# Designing a minibinder for a dihydrofolate reductase

The target is dihydrofolate reductase from unclassified Queuovirinae.

Target sequence: MARPTVKAIVGVGNQGQIGLGTGLPWRSPEDLQFFKRETMGAVCIAGWKTFHSLPTLAGRSVALDPTDVSPEEVVGVFNDRQEIYIIGGAKTYERYAHLIDVWIISRVNFDGMADTYFDYSLLNCAGGHVTKSCHWPPFKEGNEDAKEN

Starting minibinder: QPKIELNKKRREVILLFIDALKANGYKVKLEFYLLKNGVVLYSISYSRDGEDSEDEAEYIDLGKLSKKQKKRFKEAFKEFSKQ

The predicted pose of the binder on its target:
Amino acid sequence: MARPTVKAIVGVGNQGQIGLGTGLPWRSPEDLQFFKRETMGAVCIAGWKTFHSLPTLAGRSVALDPTDVSPEEVVGVFNDRQEIYIIGGAKTYERYAHLIDVWIISRVNFDGMADTYFDYSLLNCAGGHVTKSCHWPPFKEGNEDAKEN
Amino acid sequence: QPKIELNKKRREVILLFIDALKANGYKVKLEFYLLKNGVVLYSISYSRDGEDSEDEAEYIDLGKLSKKQKKRFKEAFKEFSKQ
């Protein structure tokens, strides 16, 4: 069967911040609520560092990216799903970028310190489109959700 | 056998995190999938009765683990962050 639609979801600060140390640079209930709404009941692929540093992911199925197999093999475990989410961190977005069909970028109004920044070049990888953006000026939307070949 | 050692380290970290989840009142389901070259993918699902407001962040309190468990947890995740 066809593989699931692969969505990446990421909160990004005003200067591109996505991480500080082992966690997020900020505490943003608004971003967390949006994240929950998008991902509740879904399969989420997470890097091991991200998995243990985020708020609870109750109600979701969290698949821990093994990194020593291809992202295609990991996604293939979930071919019976309509969609799955890549929830970070930075290395995980990089690993899966060529398989990501939809980027969901949530802007967090944050100007503070970070040690990890979003690589906007990942949006130019094959198959990636910016379809929805919370709290950002609208991007030109890409193709429709990939539900057909 | 590098894959066996990595799988053991991954399993150890997962079990410690499950202990933390259970100490925080969560019911936990662990699934595994065998991939190529003997790699194991772990998938964790968890839930809790009477879940708090959806509008508020909740974090897993690792302080409910023993000092020994916290030390092992930090050491194991340190190794993963280098990969």

All structures and binding outcomes here come from computation, and none has been measured.

## Trial 1: D55M and S81W

The starting design is the current lead. Its loop residue D55 hydrogen-bonds to target Q33, and S81, in its second helix, grazes target K91. With both mutations, the modelled interface deteriorates sharply, leaving no reliable bound structure. Methionine cannot replace aspartate's hydrogen bonding and tryptophan adds bulk, so either could be responsible.

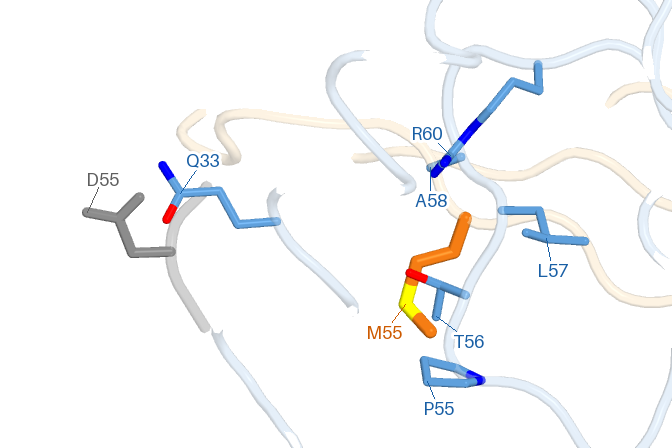
D55M overlaid on the earlier pose near target Q33 and R60, with the old side chain gray, the new one orange and target residues blue. Dashes in these pictures mark polar contacts in a single prediction; the text goes by what most predictions agree on, which may be fewer bonds.

## Trial 2: E54W and F80Y

Binder loop residue E54 brushes target Q33 and K36, while F80, in the second helix, rests on target W48. The pair is predicted to be severely damaging. The binder's placement becomes uncertain, so the lost charge and the added hydroxyl cannot be judged separately.

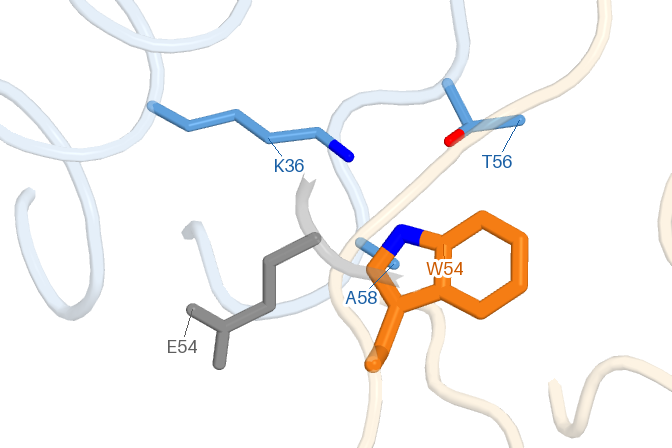
E54W overlaid on the earlier pose, with target K36, T56 and A58.

## Trial 3: V13T and D55N

V13, in the binder's first helix, contacts target W48, and binder D55 bonds to target Q33. Predicted binding is far weaker, with no dependable pose. Both mutations preserve shape, which points toward chemistry: a hydroxyl beside an aromatic ring, or a missing negative charge, may be costly.

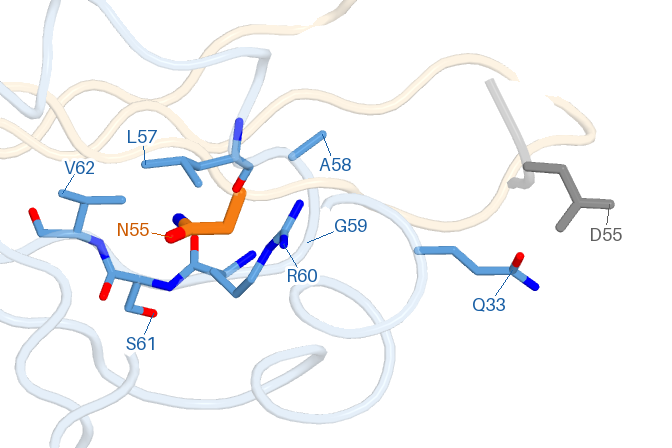
D55N overlaid on the earlier pose, with target Q33 and L57 through V62.

## Trial 4: E56V and F77T

Binder E56 lies in the loop, just reaching target L32 and K36. F77, in the second helix, lies against target W48 and H52. These mutations are expected to hurt badly, and the complex is no longer modelled with confidence. Threonine probably cannot cover two target rings as phenylalanine does, though E56V may contribute.

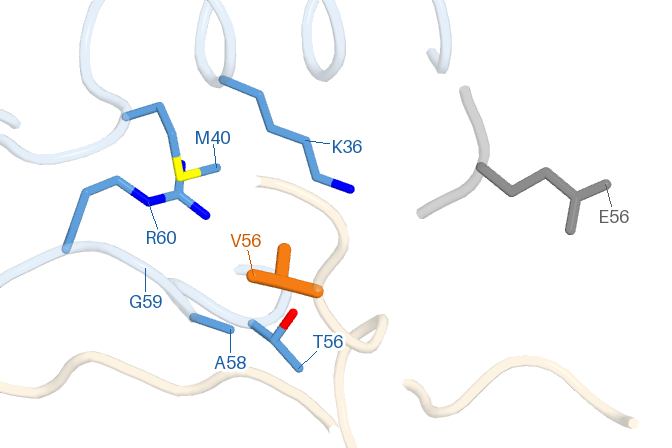
E56V overlaid on the earlier pose, with target K36, M40 and R60.

## Trial 5: L41F and I44V

Both positions are on the binder's second strand. L41 nestles among target A63, P66, V74, V77 and F78. I44 touches target F51 and pairs its backbone with target V62. The modelled interface deteriorates greatly, and no convincing pose remains. Phenylalanine may crowd the hydrophobic pocket, or the shorter valine may fall short of F51.

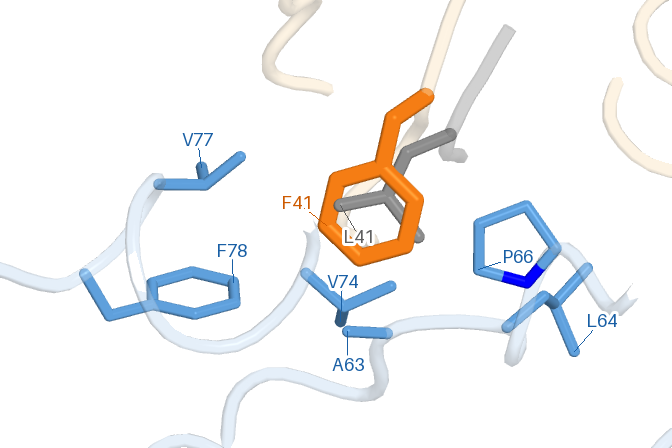
L41F among target A63, L64, P66, V74, V77 and F78.

## Trial 6: E56R and I60F

In the binder's loop, E56 lightly touches target L32 and K36, and I60 leans on target T56. The mutations are predicted to diminish binding drastically, with no trustworthy placement. Both replacements tried for E56 remove an acid near a target lysine, a possible cost, but neither comes alone.

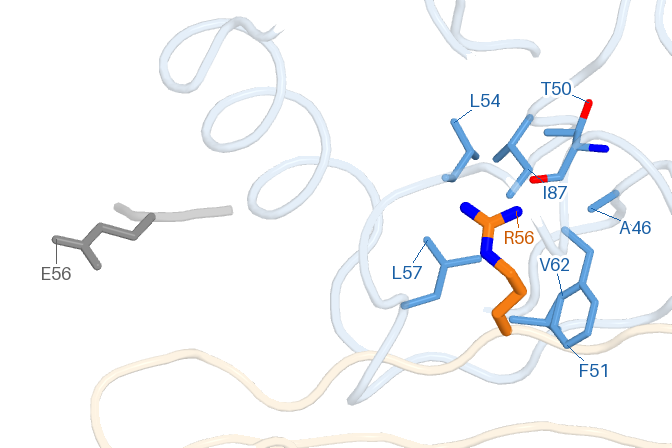
E56R overlaid on the earlier pose, with target F51, L54 and L57.

## Trial 7: N24M and E54A

N24, in the binder's first helix, has no lasting target contact, and binder E54 only skims target Q33 and K36. Predicted binding is much weaker, and the pose is unresolved. Such sparse contacts do not explain the loss. Since both large and small replacements accompany a collapse, E54's charge may matter.

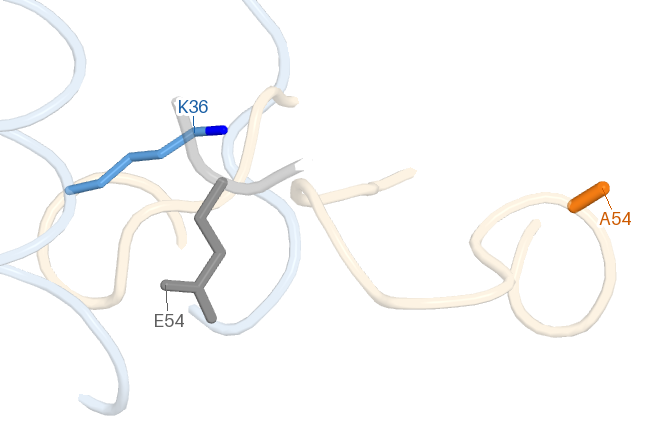
E54A overlaid on the earlier pose, beside target K36.

## Trial 8: R10Y and F80Y

R10, in the binder's first helix, touches target W48 and P66, hydrogen-bonds to the P66 backbone and forms a salt bridge with target D68. Binder F80 also meets W48. This pair is predicted to be damaging. Both tyrosines contact W48, but the links to P66 and D68 disappear, the likeliest cost. The current lead is still the starting design.

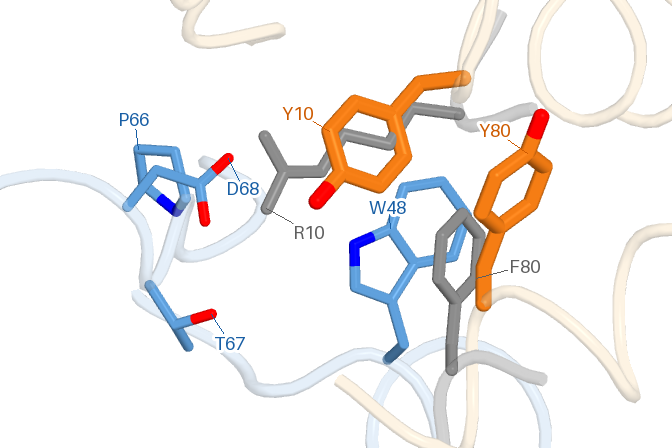
R10Y and F80Y with target W48, P66, T67 and D68.

## Trial 9: I14W and Y59V

I14, in the binder's first helix, sits against target W48 and L64. Binder loop residue Y59 covers target L54 and P55. The combination is expected to hurt greatly, and it yields no credible complex. Tryptophan may overfill one site, while valine may leave the other exposed.

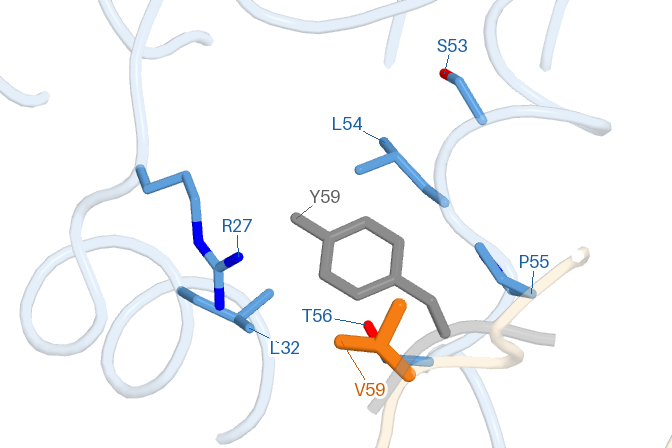
Y59V near target L32, L54, P55 and T56.

## Trial 10: Y46P and A57E

Y46, on the binder's second strand, contacts target L57 and A58 and hydrogen-bonds to the backbones of target L57 and G59. Binder loop residue A57 grazes target L32. The modelled interface improves, and this variant becomes the current lead.

P46 keeps the L57 contact and the G59 backbone bond. The new E57 reaches target L32, K36 and P55 and forms a salt bridge with target R60. Binder L21 and Y26 also engage target T56, although binder R10 loses its bond to P66. An acid between two basic target residues plausibly drives the gain, but proline's share is unknown.

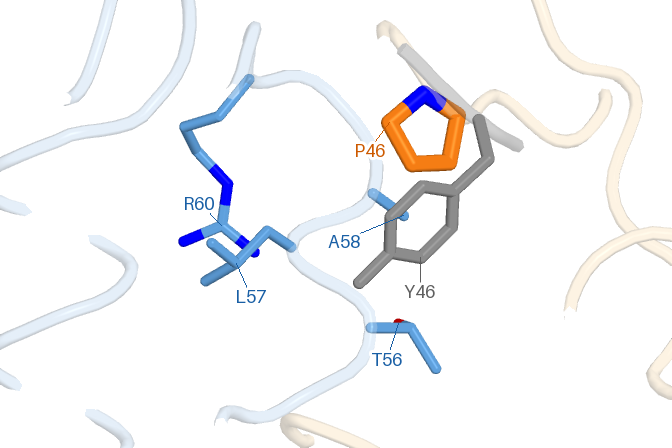
Y46P with target T56, L57, A58 and R60.

## Trial 11: L35E and D52T

L35, on the binder's first strand, lies against target V69 and E73. The backbone of binder loop residue D52 bonds to target K36. Predicted binding is far weaker than for the current lead, with no settled pose. A glutamate beside a valine and another glutamate probably loses packing and adds repulsion, though D52T could also matter.

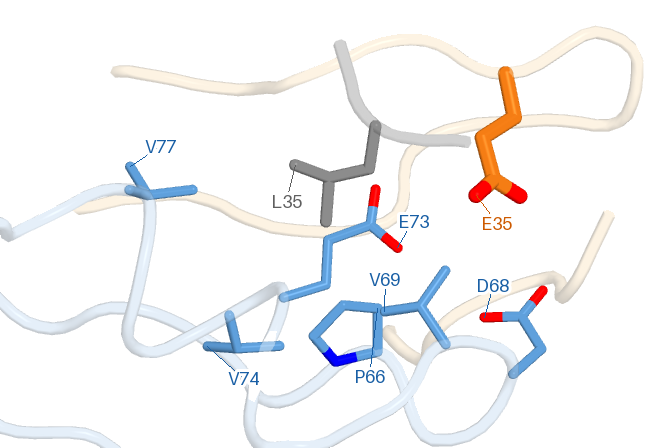
L35E overlaid on the earlier pose, with target D68, V69 and E73.

## Trial 12: I14L and K36Y

Binder I14 now contacts target W48, F51 and L64. The binder's own K36, on its first strand, touches target E73 and bonds to it through the backbone. The mutations are predicted to be tolerated, and the current lead stays.

L14 keeps only F51, and Y36 keeps the backbone bond, which needs no particular side chain. Binder R10 trades its D68 salt bridge for a bond to target P66. Position 14 seems able to accept another aliphatic residue of the same size.

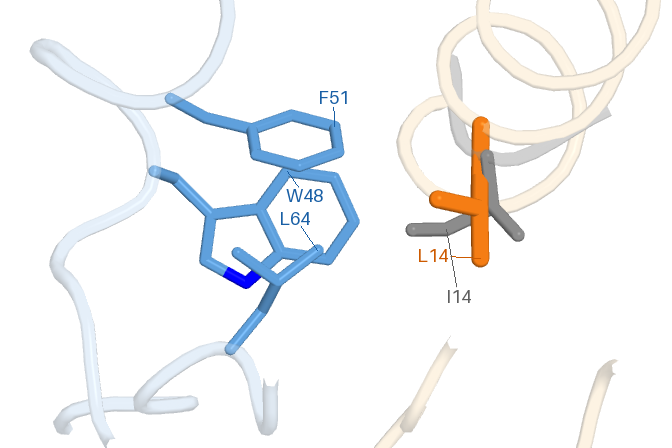
I14L with target W48, F51 and L64.

## Trial 13: L21S and L41E

L21, in the binder's first helix, touches target T56, and binder L41 fills the pocket lined by target A63, P66, V74, V77 and F78. The modelled interface deteriorates severely, and the binder has no reliable position. Burying a charge there is probably costly, although L21S also removes hydrophobic surface. Together with trial 5, this suggests the pocket selects for both shape and nonpolar character.

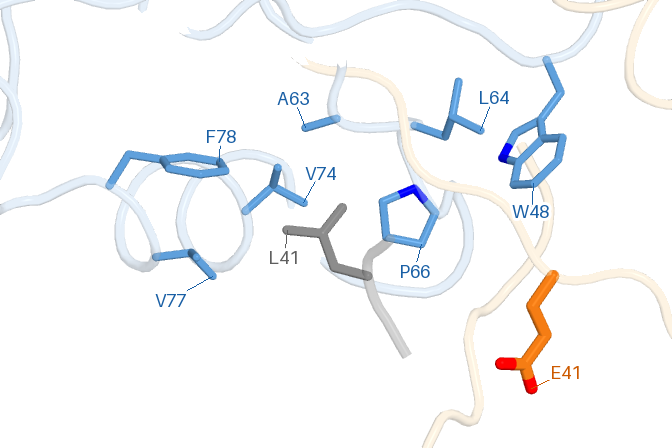
L41E overlaid on the earlier pose, among target A63, P66, V74, V77 and F78.

## Trial 14: L6Y and Y42W

L6, in the binder's first helix, brushes target D68. Y42, on its second strand, pairs backbones with target L64. Predicted binding is essentially unchanged, so neither mutation is kept.

Y6 only skims target P66, T67 and D68. W42 preserves the strand pairing and touches target W48, while binder R10 loses its salt bridge. The gains and losses may cancel.

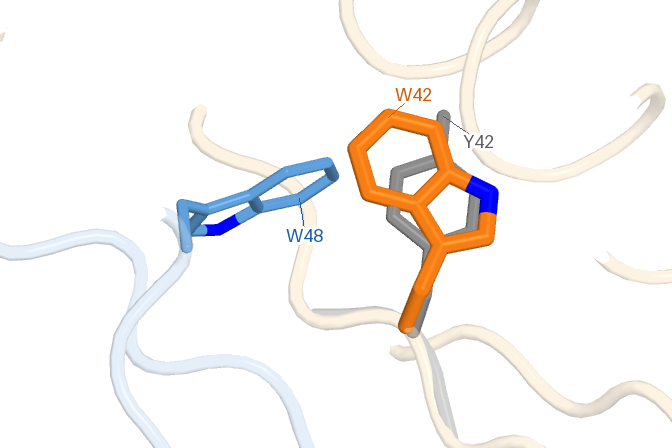
Y42W beside target W48.

## Trial 15: R10N and L21F

Binder R10 contacts target W48 and P66 and pairs its charge with target D68, while binder L21 rests on target T56. These mutations are predicted to diminish binding.

N10 retains only W48. F21 still touches T56, but binder Y26 and E58 lose their hydrogen bonds to it. As in trial 8, arginine's reach toward P66 and D68 seems to be missed. The salt bridge alone is unlikely to explain this, since trials 12 and 14 lose it at no net predicted cost.

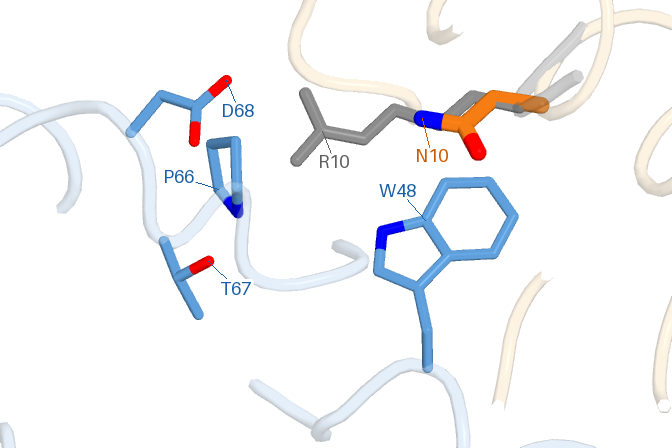
R10N with target W48, P66, T67 and D68.

## Trial 16: K3Q and E57K

K3, in the binder's first helix, forms a salt bridge with target D68. Binder E57 forms one with target R60 and touches target L32, K36 and P55. The pair is expected to hurt.

Q3 merely grazes D68, and K57 only brushes target T56. Binder E51 also loses a salt bridge to target K36. The basic patch probably repels lysine, consistent with trial 10, although K3Q removes a charge pair too.

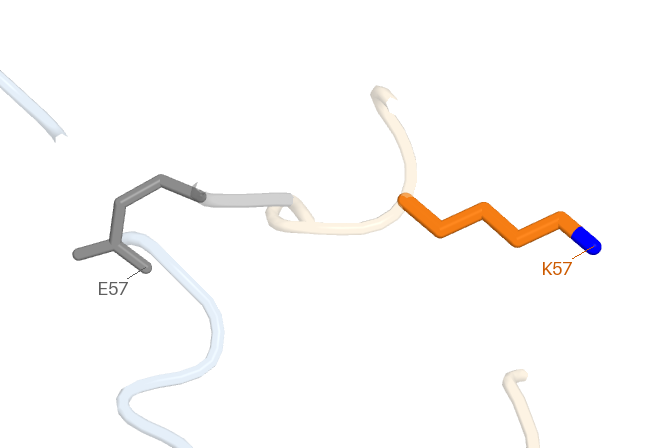
E57K with the old binder overlaid on the new pose and no target residue near enough to draw.

## Trial 17: K36S and L62F

Binder K36 lies against target E73 and bonds to it through the backbone, while binder loop residue L62 has no persistent target contact. The mutations are predicted to boost binding, and both enter the current lead.

S36 keeps the backbone bond and adds a side-chain hydrogen bond to E73, which tyrosine does not make in trial 12. F62 lightly touches target H52. Binder V13, F17 and I60 gain contacts with target F51, H52 and T56, respectively, while binder I44 loses F51. Serine's short hydroxyl seems well placed, but F62 may share the credit.

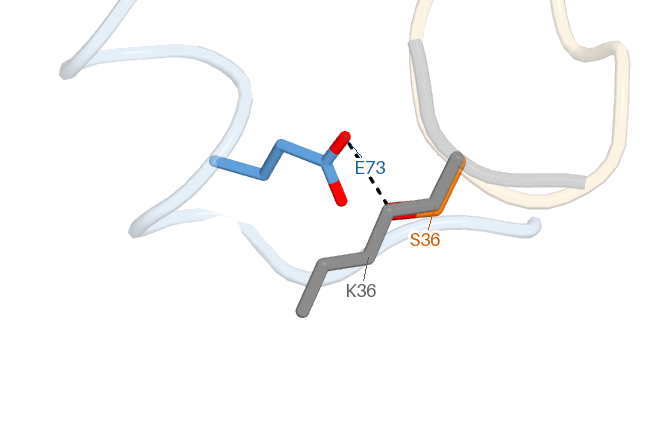
K36S beside target E73.

## Trial 18: D55S and E58G

In the binder's loop, D55 now bonds through its backbone to target K36, and E58 pairs backbones with target T56. Predicted binding holds roughly steady, and the current lead is retained.

Both backbone bonds survive, and S55 adds a side-chain hydrogen bond to K36. Binder I60 loses its contact with T56. Position 55 therefore seems not to require a charge in this setting, and the losses in trials 1 and 3 may reflect side-chain shape, the partner mutations or the earlier design.

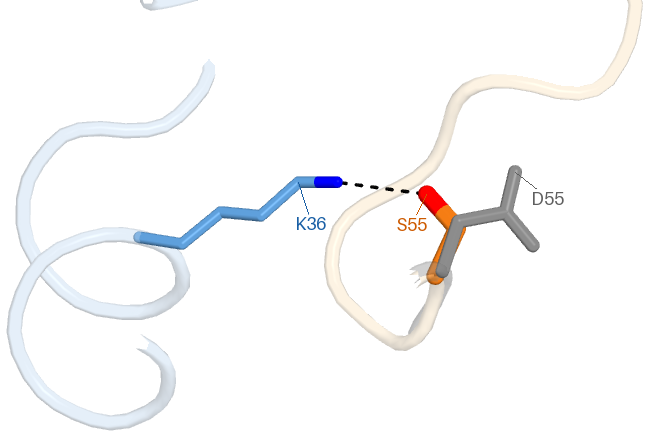
D55S beside target K36.

## Trial 19: K70Q and F80V

Both positions are in the binder's second helix, where K70 makes no steady target contact and F80 rests on target W48. The pair is predicted to be advantageous and is carried forward.

Q70 remains clear of the target, and V80 still contacts W48. Binder I44 regains target F51 and binder S81 meets target K49, while binder Y42 loses a contact with W48. A smaller residue may let the helix settle better than phenylalanine or tyrosine allows, though an indirect effect of K70Q is possible.

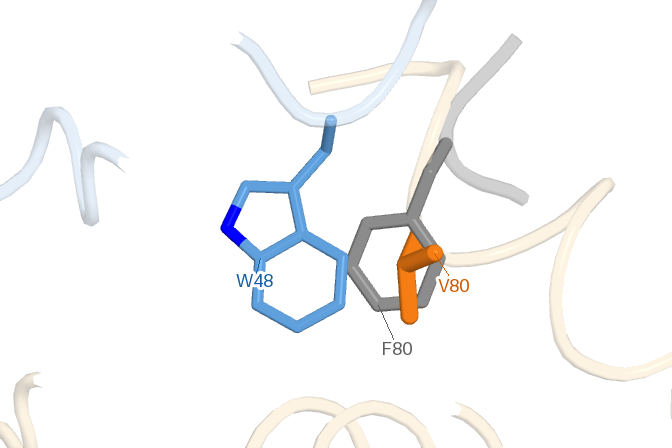
F80V beside target W48.

## The final design

The best design overall carries K36S, Y46P, A57E, L62F, K70Q and F80V. Its interface is modelled with confidence, and its predicted binding is far stronger than that of the starting design.

Final minibinder: QPKIELNKKRREVILLFIDALKANGYKVKLEFYLLSNGVVLYSISPSRDGEDSEDEEEYIDFGKLSKKQQKRFKEAFKEVSKQ

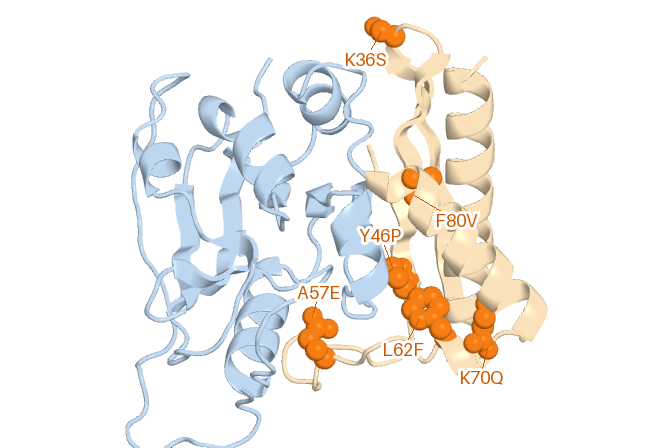
The final complex, with the target pale blue, the binder pale orange and side chains that differ from the start as orange spheres.

## What this target wants from a binder

The predictions favor a binder strand that pairs its backbone with target G59, V62 and L64, flanked by well-fitted hydrophobic side chains. Binder L41 occupies the pocket at target A63, P66, V74, V77 and F78, and binder L35 covers target V69. Around target W48, F51 and H52, the favored arrangement has aliphatic residues at binder positions 13, 14, 44 and 80 and aromatics at 17, 62, 73 and 77. Binder Y59 covers target L54 and P55.

At the edges, the predictions favor complementary polar groups: binder R10 toward target P66 and D68, binder S36 at target E73, and an acidic loop, notably binder E57, facing target K36 and R60.

They argue against charge at binder positions 35 and 41, extra bulk at 14 and 41, small residues at 59 and 77, lysine at 57, and replacing R10, E54 or E56. Because every trial changes a pair of residues, each of these preferences remains an inference.